Better or worse at the interface: an antibody against a bacterial lipoprotein

The target is a periplasmic or secreted lipoprotein from Bacteria; the sequence may be one domain of it.

Target sequence: MERLRSANGKEVLRKLKKAGFEIVRIKGSAHYLRHPQTKRFTSVHIHGNKDIPVSLLHKIIVHQAGLKIKDFNEL

Starting antibody, heavy-chain and light-chain variable domains, each numbered from its own first residue: VH: EVQLVESGGGLVQPGGSLRLSCAASGYTVRGRANHWVRQAPGKGLEWVGMILPFFSIIRFNPNFKDRFTISADTSKNTAYLQMNSLRAEDTAVYYCATDEQGKGGLHYWGQGTLVTVSS VL: DIQMTQSPSSLSASVGDRVTITCKSSQSVIFFWNGKNYLAWYQQKPGKAPKLLIYWASTLQSGVPSRFSGSGSGTDFTLTISSLQPEDFATYYCQQDLEFPDTFGQGTKVEIK

This is the structural model for those sequences.
């Protein structure tokens, strides 16, 4: 079982966009994204280069965005 | 240039099965939403469902409950609609369609393939 | 499920006429976070696949003549053809893609008078 690679908010945002997510709103540090075809919705907070805690990263990528861990790591 | 070509339509008896294919070129099936839309003779458009292989997501119109499945073979760049327990009301032209990144709606459509369910 | 209802079911018109077709959804098709209406319009001629005209309620698809326009928001939408041309005799469909299942209106047939 592959584990999520660590990432900060900017890297997650880049990978989500590459996977077809679009920014639908920015409010403060929060960036809200929707995939127009899967209709999934997620958000990412940008705090400089600080890595996102692994449990939160898993929630954003796997549960909300619906990405496989392998695919996220390769993006 | 994006092209979609449906095939596999034909005449089938009630209770029969048929698999439709949507061969794609100009984009990869793995990374895009692959929709099926049907149109009965003289009637309107009806969304059947979609698959987006990258996300392993499949969604169906509830009206086709348990009789239809959608799949893809990314190595052949082809999406499929498997139709089982066919009824006369399933007689329609079946289209495949896909989106365009950064835009709404279904930008690209195949020519359609006719399925006739009749004794 | 969001149901889409078009009006009229058919109409007869002459070349040069202004044509208006309406589409109502049973619920708002606005996505809260971006304020966009996830509503599209298609044209279909007999024996042909549908062709996208307009998406996001009012954005004209590339290559579509400027005599086509879309308006409305929320639940009430209009497709307008400002000066009907011979090639515009067709059936027109609205569609929402905010929520699964995607749904189409029943169609509006525009016929030559």
């Amino acid at each position: 079982m592959e584990r999520l690679r660590s990432a900060n908010g900017k890297e997650v945002l880049r990978k989500l966009k590459k996977a077809g997510f679009e920014i639908v709103r920015i409010k403060g540090s929060a960036h809200y994204l929707r995939h127009p075809q899967t209709k999934r919705f997620t958000s990412v907070h940008i705090h400089g280069n600080k890595d996102i805690p692994v449990s939160l990263l898993h929630k954003i990528i796997v549960h909300q965005a619906g990405l496989k861990i392998k695919d996220f790591n390769e993006l | 240039e994006v092209q979609l070509v449906e095939s596999g339509g034909g005449l089938v008896q009630p209770g029969g099965s048929l698999r439709l294919s949507c061969a794609a070129s100009g984009y990869t099936v793995r990374g895009r939403a692959n929709h099926w839309v049907r149109q009965a003779p003289g009637k309107g458009l009806e969304w059947v469902g979609m698959i987006l292989p990258f996300f392993s997501i499949i969604r169906f119109n509830p009206n086709f409950k348990d009789r239809f499945t959608i799949s893809a073979d990314t190595s052949k760049n082809t999406a499929y609609l498997q139709m089982n327990s066919l009824r006369a009301e399933d007689t329609a032209v079946y289209y495949c369609a896909t989106d365009e990144q950064g835009k709404g709606g279904l930008h690209y459509w195949g020519q359609g393939t006719l399925v006739t369910v009749s004794s | 499920d969001i149901q889409m209802t078009q009006s009229p079911s058919s109409l007869s018109a002459s070349v040069g006429d202004r044509v208006t077709i309406t589409c109502k959804s049973s619920q708002s098709v606005i996505f809260f976070w971006n304020g966009k209406n996830y509503l599209a319009w298609y044209q279909q001629k007999p024996g042909k696949a549908p062709k996208l005209l307009i998406y996001w309620a009012s954005t004209l698809q590339s290559g579509v003549p400027s005599r086509f326009s879309g308006s409305g928001s929320g639940t009430d939408f209009t497709l307008t053809i400002s000066s009907l041309q011979p090639e515009d005799f067709a059936t027109y469909y609205c569609q929402q893609d905010l929520e699964f299942p995607d749904t189409f209106g029943q169609g509006t047939k525009v016929e030559i008078k």

The labels of better and worse binding come from scoring the interfaces of predicted structures, so structures and outcomes alike are computed, not measured.

1. The first baseline is the starting antibody. Light-chain N34 sits in CDR-L1, and the round makes one swap, N34D, which trades a neutral amide for an acid of nearly the same size. Does the added negative charge help?
Result: No; N34D is predicted to bind far worse, and the baseline stays. N34 lies against target V24, and D34 still does. Around it, light-chain F31 loses V24 and light-chain F100 loses T38, while light-chain Y38 gains a hydrogen bond to R34. A likely reason is that a charged group is poorly suited to a place beside greasy V24.

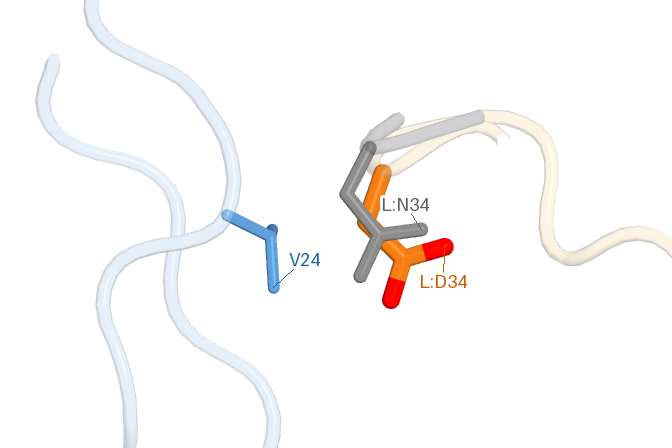
Light-chain N34D, with the old side chain in gray, the new one in orange and target V24 in blue. These views use one predicted model apiece and draw its polar contacts as dashes; some don't hold up in repeat predictions, and the text doesn't count them.

2. Four swaps go in together: heavy-chain R30E in CDR-H1, heavy-chain P53I in CDR-H2, and light-chain F100W and D102G, both in CDR-L3. How does the set compare with the baseline?
Result: Predicted affinity decreases, so the starting antibody remains the baseline. W100 keeps F100's contacts with target T38 and K39. D102 has a salt bridge with K39, which G102, lacking a side chain, cannot form. At the edge, R30's slight contact with D71 disappears and I53 only grazes K68. The lost salt bridge may contribute, but the four swaps are not separated, so none can be blamed alone.

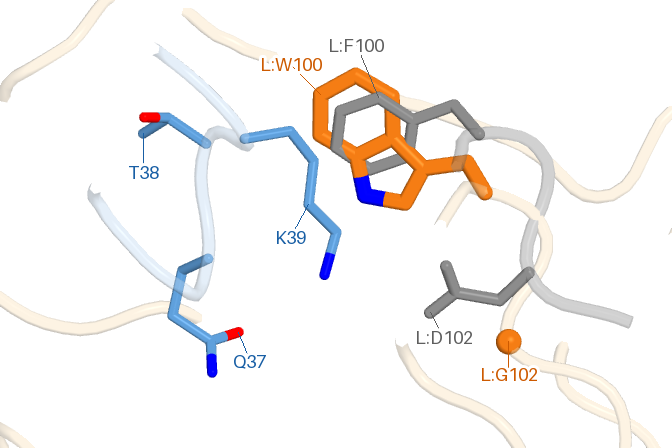
Light-chain F100W and D102G, shown with target Q37, T38 and K39.

3. Heavy-chain D99 is in CDR-H3. The swap D99Y replaces a small acid with a large, neutral aromatic residue. Is the charge worth keeping?
Result: It is not, by this prediction: D99Y is predicted to bind better and becomes the new baseline. The listed contact hardly explains the gain, since D99 and Y99 both lie against target Q37. One plausible reading is that Q37, polar but uncharged, offers the acid no opposite charge to pair with, so a neutral side chain gives up little there.

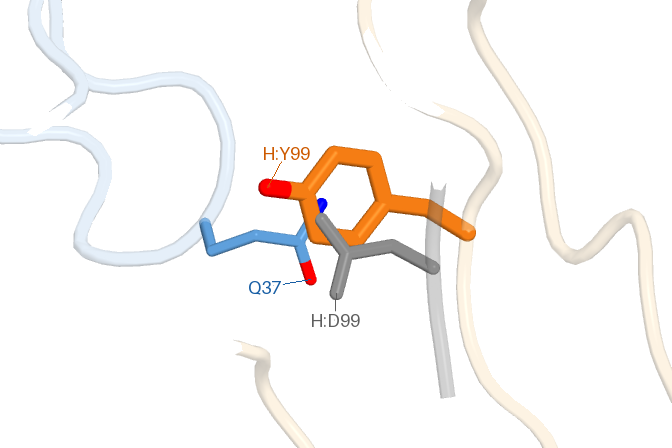
Heavy-chain D99Y, shown with target Q37.

4. Heavy-chain F55 is in CDR-H2. The swap F55N puts a small polar amide where a large aromatic ring was. Can the smaller side chain hold the same ground?
Result: Predicted affinity decreases sharply, and the baseline, now carrying Y99, is unchanged. F55 reaches five target residues: F21, H35, T38, G66 and L67. N55 keeps only L67. Other heavy-chain residues shift in, with H35 and M50 meeting target Q37 and L52 meeting target H35, yet this does not make up the difference. The probable cause is the loss of a broad, greasy surface.

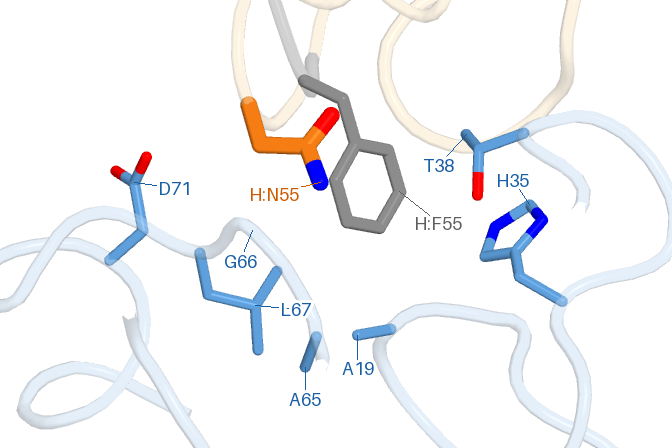
Heavy-chain F55N, shown with target A19, H35, T38, A65, G66, L67 and D71.

5. This round combines heavy-chain F54T in CDR-H2 with three light-chain swaps in CDR-L1: F31L, N34R and Y38W. Two aromatic residues are removed, one is exchanged for another, and a positive charge is added. What is the net effect?
Result: The combination is predicted to bind worse, and the baseline holds. F54 rests on target L67 and D71, where T54 makes only glancing contact. L31 keeps V24 and R34 but loses F41; R34 of the light chain loses N34's contact with V24; W38 moves from target R34 to P36. Light-chain W33 also loses R25, Y32 and F41. New backbone hydrogen bonds from heavy-chain A33 to Q37 and P53 to K68 do not rescue the set. Thinner aromatic packing is a reasonable suspect, though no single swap is isolated.

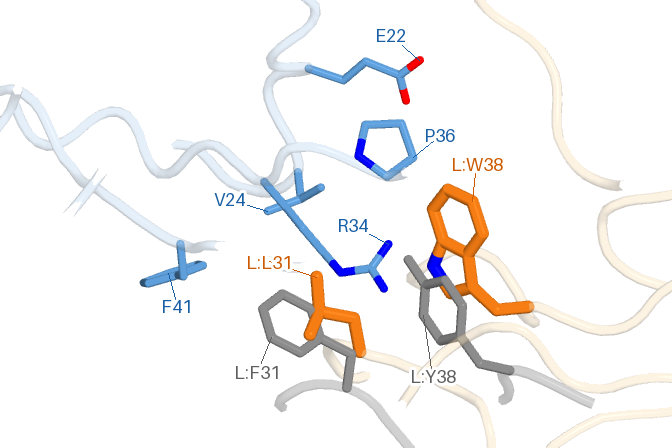
Light-chain F31L and Y38W, shown with target E22, V24, R34, P36 and F41.

6. Heavy-chain L52, in CDR-H2, is greasy and has only slight contact with target H35, Q37 and T38. The swap L52H brings in a polar ring. Does it suit these neighbors better?
Result: Yes, H52 is predicted to bind better, and it joins Y99 in the new baseline. H52 settles against T38, and the backbone of heavy-chain A33 gains a hydrogen bond to Q37. The inference is that a polar ring fits this largely polar patch better than leucine does.

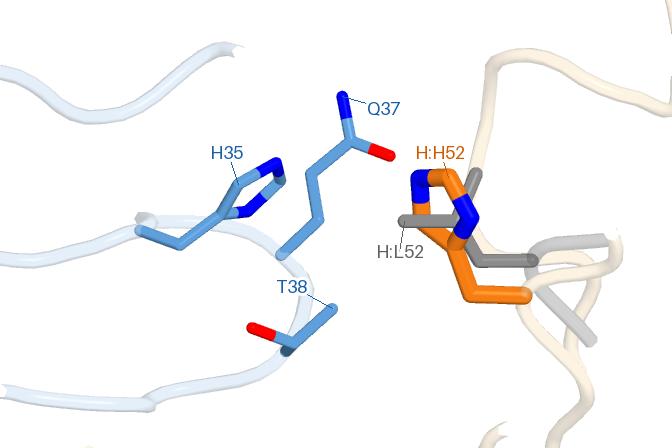
Heavy-chain L52H, shown with target H35, Q37 and T38.

7. Heavy-chain A33 is in CDR-H1, lying against target Q37 and hydrogen-bonded to it through its backbone. The swap A33L adds a bulkier greasy side chain. Is there room for it?
Result: Apparently not, as predicted affinity falls by a large margin and the baseline stays put. L33 still touches Q37, but the backbone hydrogen bond is gone. The extra bulk probably disturbs a close fit between this loop and the target.

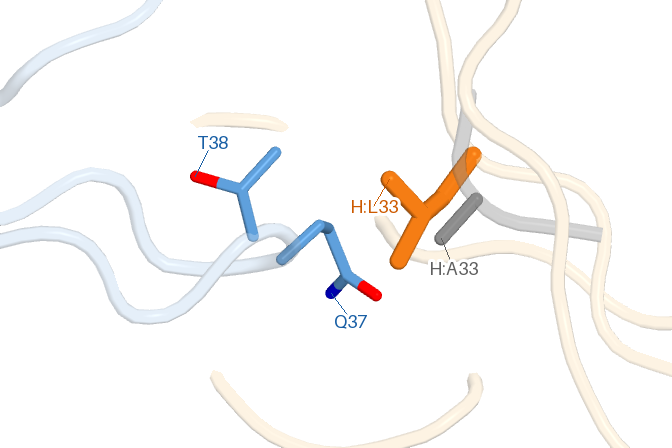
Heavy-chain A33L, shown with target Q37 and T38.

8. Four swaps arrive at once: heavy-chain S56D in CDR-H2, heavy-chain Y99N and G105P in CDR-H3, and light-chain W33K in CDR-L1. Does the group improve on the baseline?
Result: The group is predicted to bind better, and all four swaps enter the new baseline. S56 has a hydrogen bond to target K68; D56 has a salt bridge with it, a sensible pairing of opposite charges. N99 rests on Q37, where Y99 in the previous baseline has no lasting contact. K33 keeps W33's contacts with R25, Y32 and F41 but gives up V24. P105 touches nothing on the target, as G105 did not, and the backbone of heavy-chain K103 gains a hydrogen bond to Q37. The credit belongs to the group, since this round does not separate its members.

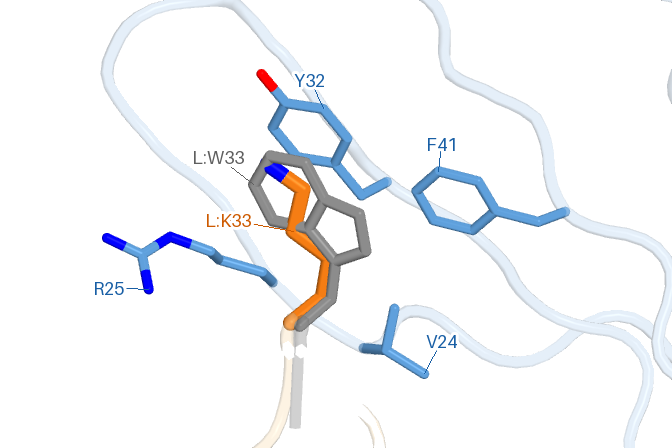
Light-chain W33K, shown with target V24, R25, Y32 and F41.

9. Light-chain K33W takes one of those four swaps back, restoring the aromatic residue in CDR-L1 while the other three stay. Does the choice at this position matter?
Result: Hardly; the prediction is about the same, and the baseline keeps K33. W33 touches the same three target residues, R25, Y32 and F41, and adds a backbone hydrogen bond to R25. Elsewhere, heavy-chain F55 loses G66 and heavy-chain D56 loses its salt bridge with K68. Lysine's long chain and tryptophan's ring seem able to cover the same surface, which suggests that W33K adds little to the previous gain.

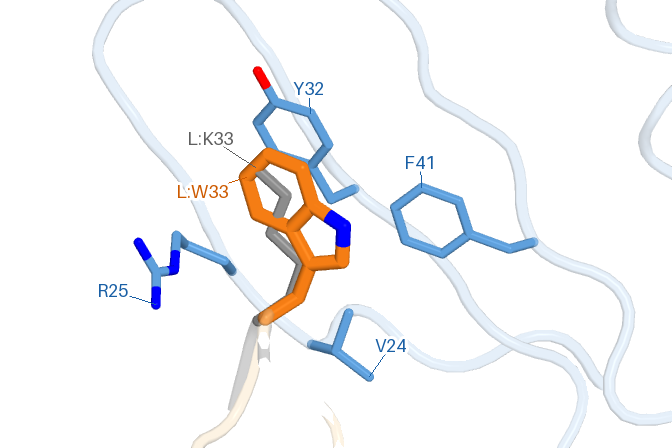
Light-chain K33W, shown with target V24, R25, Y32 and F41.

10. Light-chain F31, in CDR-L1, lies against target V24, R34 and F41. The swap F31Y keeps the ring and adds a hydroxyl. Does that small polar addition change anything?
Result: There is no clear change in predicted affinity, so the baseline keeps F31. Y31 holds V24 and R34 but loses F41, while light-chain K33 picks up V24. Keeping the aromatic ring may be what preserves the result.

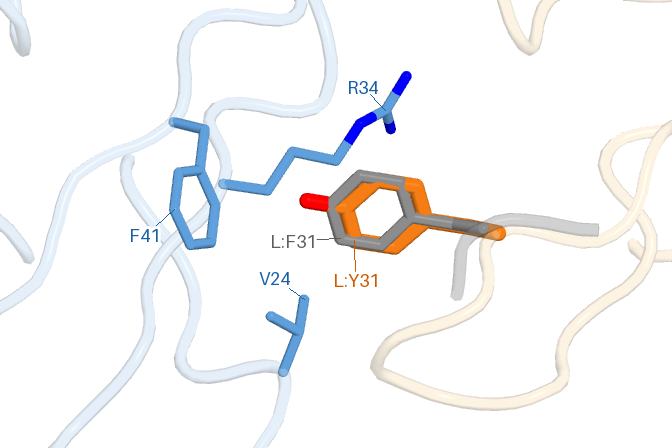
Light-chain F31Y, shown with target V24, R34 and F41.

11. Light-chain F100 is in CDR-L3, against target T38 and K39. The swap F100V stays greasy but is much smaller. Is greasiness enough?
Result: It seems not: V100 is predicted to bind worse, and the baseline does not move. V100 loses T38 and only brushes K39. Light-chain Y38 also loses R34, and the backbone of light-chain D97 loses its hydrogen bond to K39. Valine is probably too small to cover what the phenylalanine ring covers.

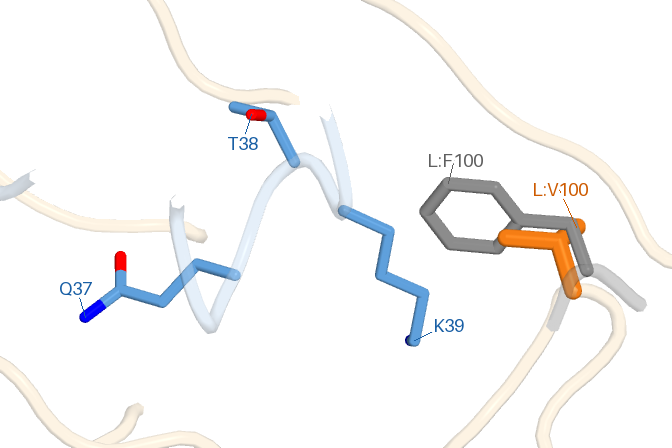
Light-chain F100V, shown with target Q37, T38 and K39.

12. Heavy-chain A33 in CDR-H1 is tried again, this time as A33I, a greasy side chain branched close to the backbone. Does the different shape fit?
Result: No, predicted affinity again drops severely, and A33 remains in the baseline. I33 keeps both the contact with target Q37 and the backbone hydrogen bond to it, so losing that bond cannot be the common explanation for L33 and I33. Excess size fits both. Heavy-chain K103 also loses its backbone hydrogen bond to Q37.

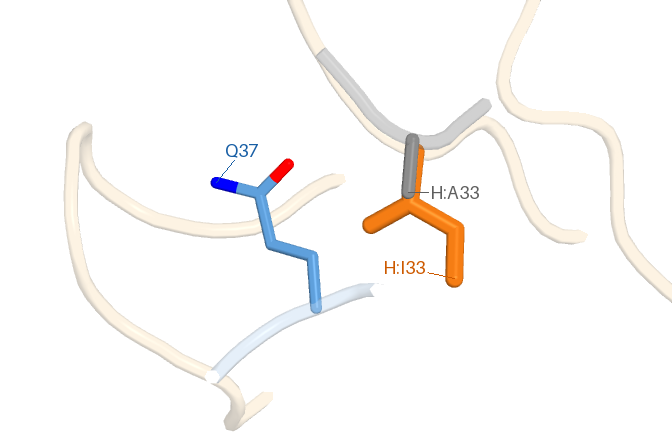
Heavy-chain A33I, shown with target Q37.

13. Heavy-chain R59, in CDR-H2, sits near target R40, and both are positively charged. The swap R59A removes the binder's charge. Does relieving the repulsion pay?
Result: Not noticeably; the prediction is about level, and R59 stays in the baseline. A59 makes no lasting contact with the target. Heavy-chain F55 gains A19 but loses G66, and heavy-chain D56 loses its salt bridge with K68. The like charges may simply cost little here, or these other changes may offset the relief.

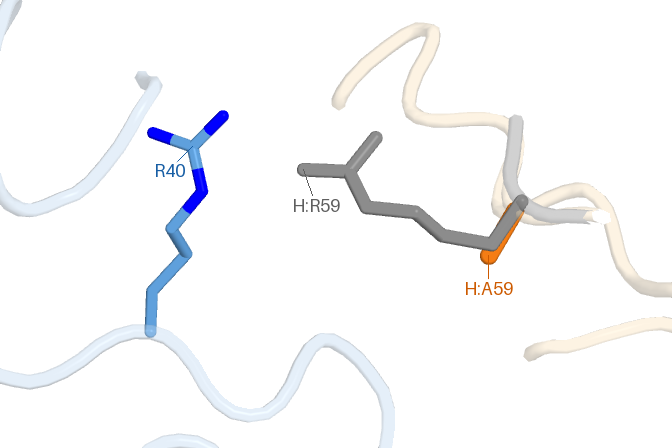
Heavy-chain R59A, shown with target R40.

14. Light-chain F100 returns as F100E, an acid placed near target K39. Can a charge pair replace the aromatic ring?
Result: Not according to the model, which predicts worse binding and leaves the baseline as it is. E100 does form a salt bridge with K39, but contact with T38 is lost. As with valine, the missing aromatic surface is the likely cost, and the new charge pair does not cover it.

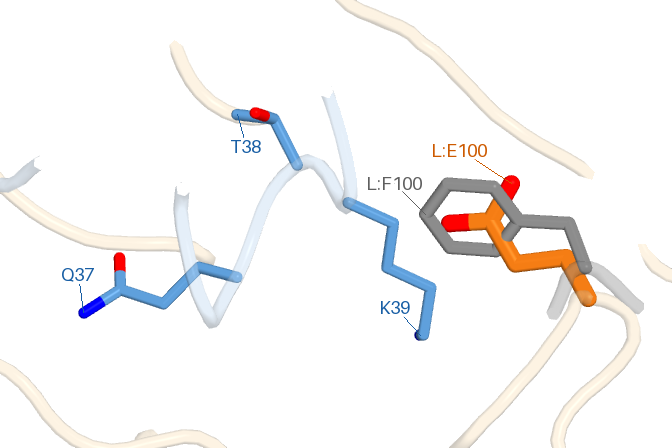
Light-chain F100E, shown with target Q37, T38 and K39.

15. Heavy-chain G102, in CDR-H3, has only fleeting contact with target E22, P36 and Q37. The swap G102Q adds a long polar side chain. Does the extra reach help?
Result: Predicted affinity is essentially unchanged, and the baseline keeps G102. Q102 extends to K17 and G20 as well, but every contact remains slight. Such loose touches probably add little.

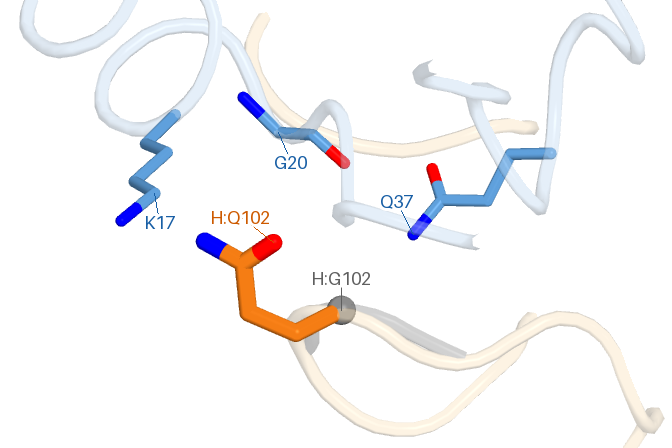
Heavy-chain G102Q, shown with target K17, G20 and Q37.

The best design overall is the one from round 8, predicted to bind far better than the starting antibody. It carries heavy-chain L52H, S56D, D99N and G105P, and light-chain W33K.

Final design, heavy-chain and light-chain variable domains: VH: EVQLVESGGGLVQPGGSLRLSCAASGYTVRGRANHWVRQAPGKGLEWVGMIHPFFDIIRFNPNFKDRFTISADTSKNTAYLQMNSLRAEDTAVYYCATNEQGKGPLHYWGQGTLVTVSS VL: DIQMTQSPSSLSASVGDRVTITCKSSQSVIFFKNGKNYLAWYQQKPGKAPKLLIYWASTLQSGVPSRFSGSGSGTDFTLTISSLQPEDFATYYCQQDLEFPDTFGQGTKVEIK

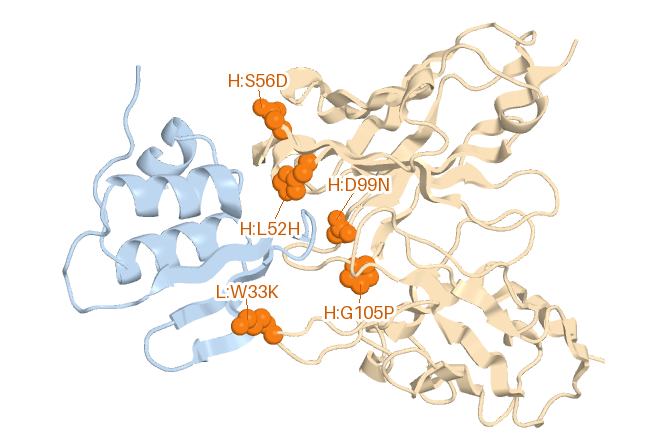
The whole final complex, with the target in pale blue, the binder in pale orange and the side chains that differ from the start as orange spheres.

What does this target want from a binder? The predictions favor a large aromatic residue at heavy-chain 55, spread over F21, H35, T38, G66 and L67, and phenylalanine at light-chain 100, over T38 and K39. Neither a smaller greasy residue nor an acid replaces the latter. Light-chain 31 accepts phenylalanine or tyrosine. Near Q37, heavy-chain 33 should stay small, and heavy-chain 99 looks better neutral than acidic, though asparagine there is tested only in a group. Histidine suits heavy-chain 52, beside T38.

The target's lysines invite acids at the edges: heavy-chain D56 faces K68 and light-chain D102 faces K39, but neither is tested alone. An acid is no cure-all, as light-chain N34D and F100E show. Light-chain 33, heavy-chain 59 and heavy-chain 102 tolerate the single swaps tried, so they offer freedom more than gain. Above all, avoid bulk at heavy-chain 33, the loss of the ring at heavy-chain 55, and an acid at light-chain 34.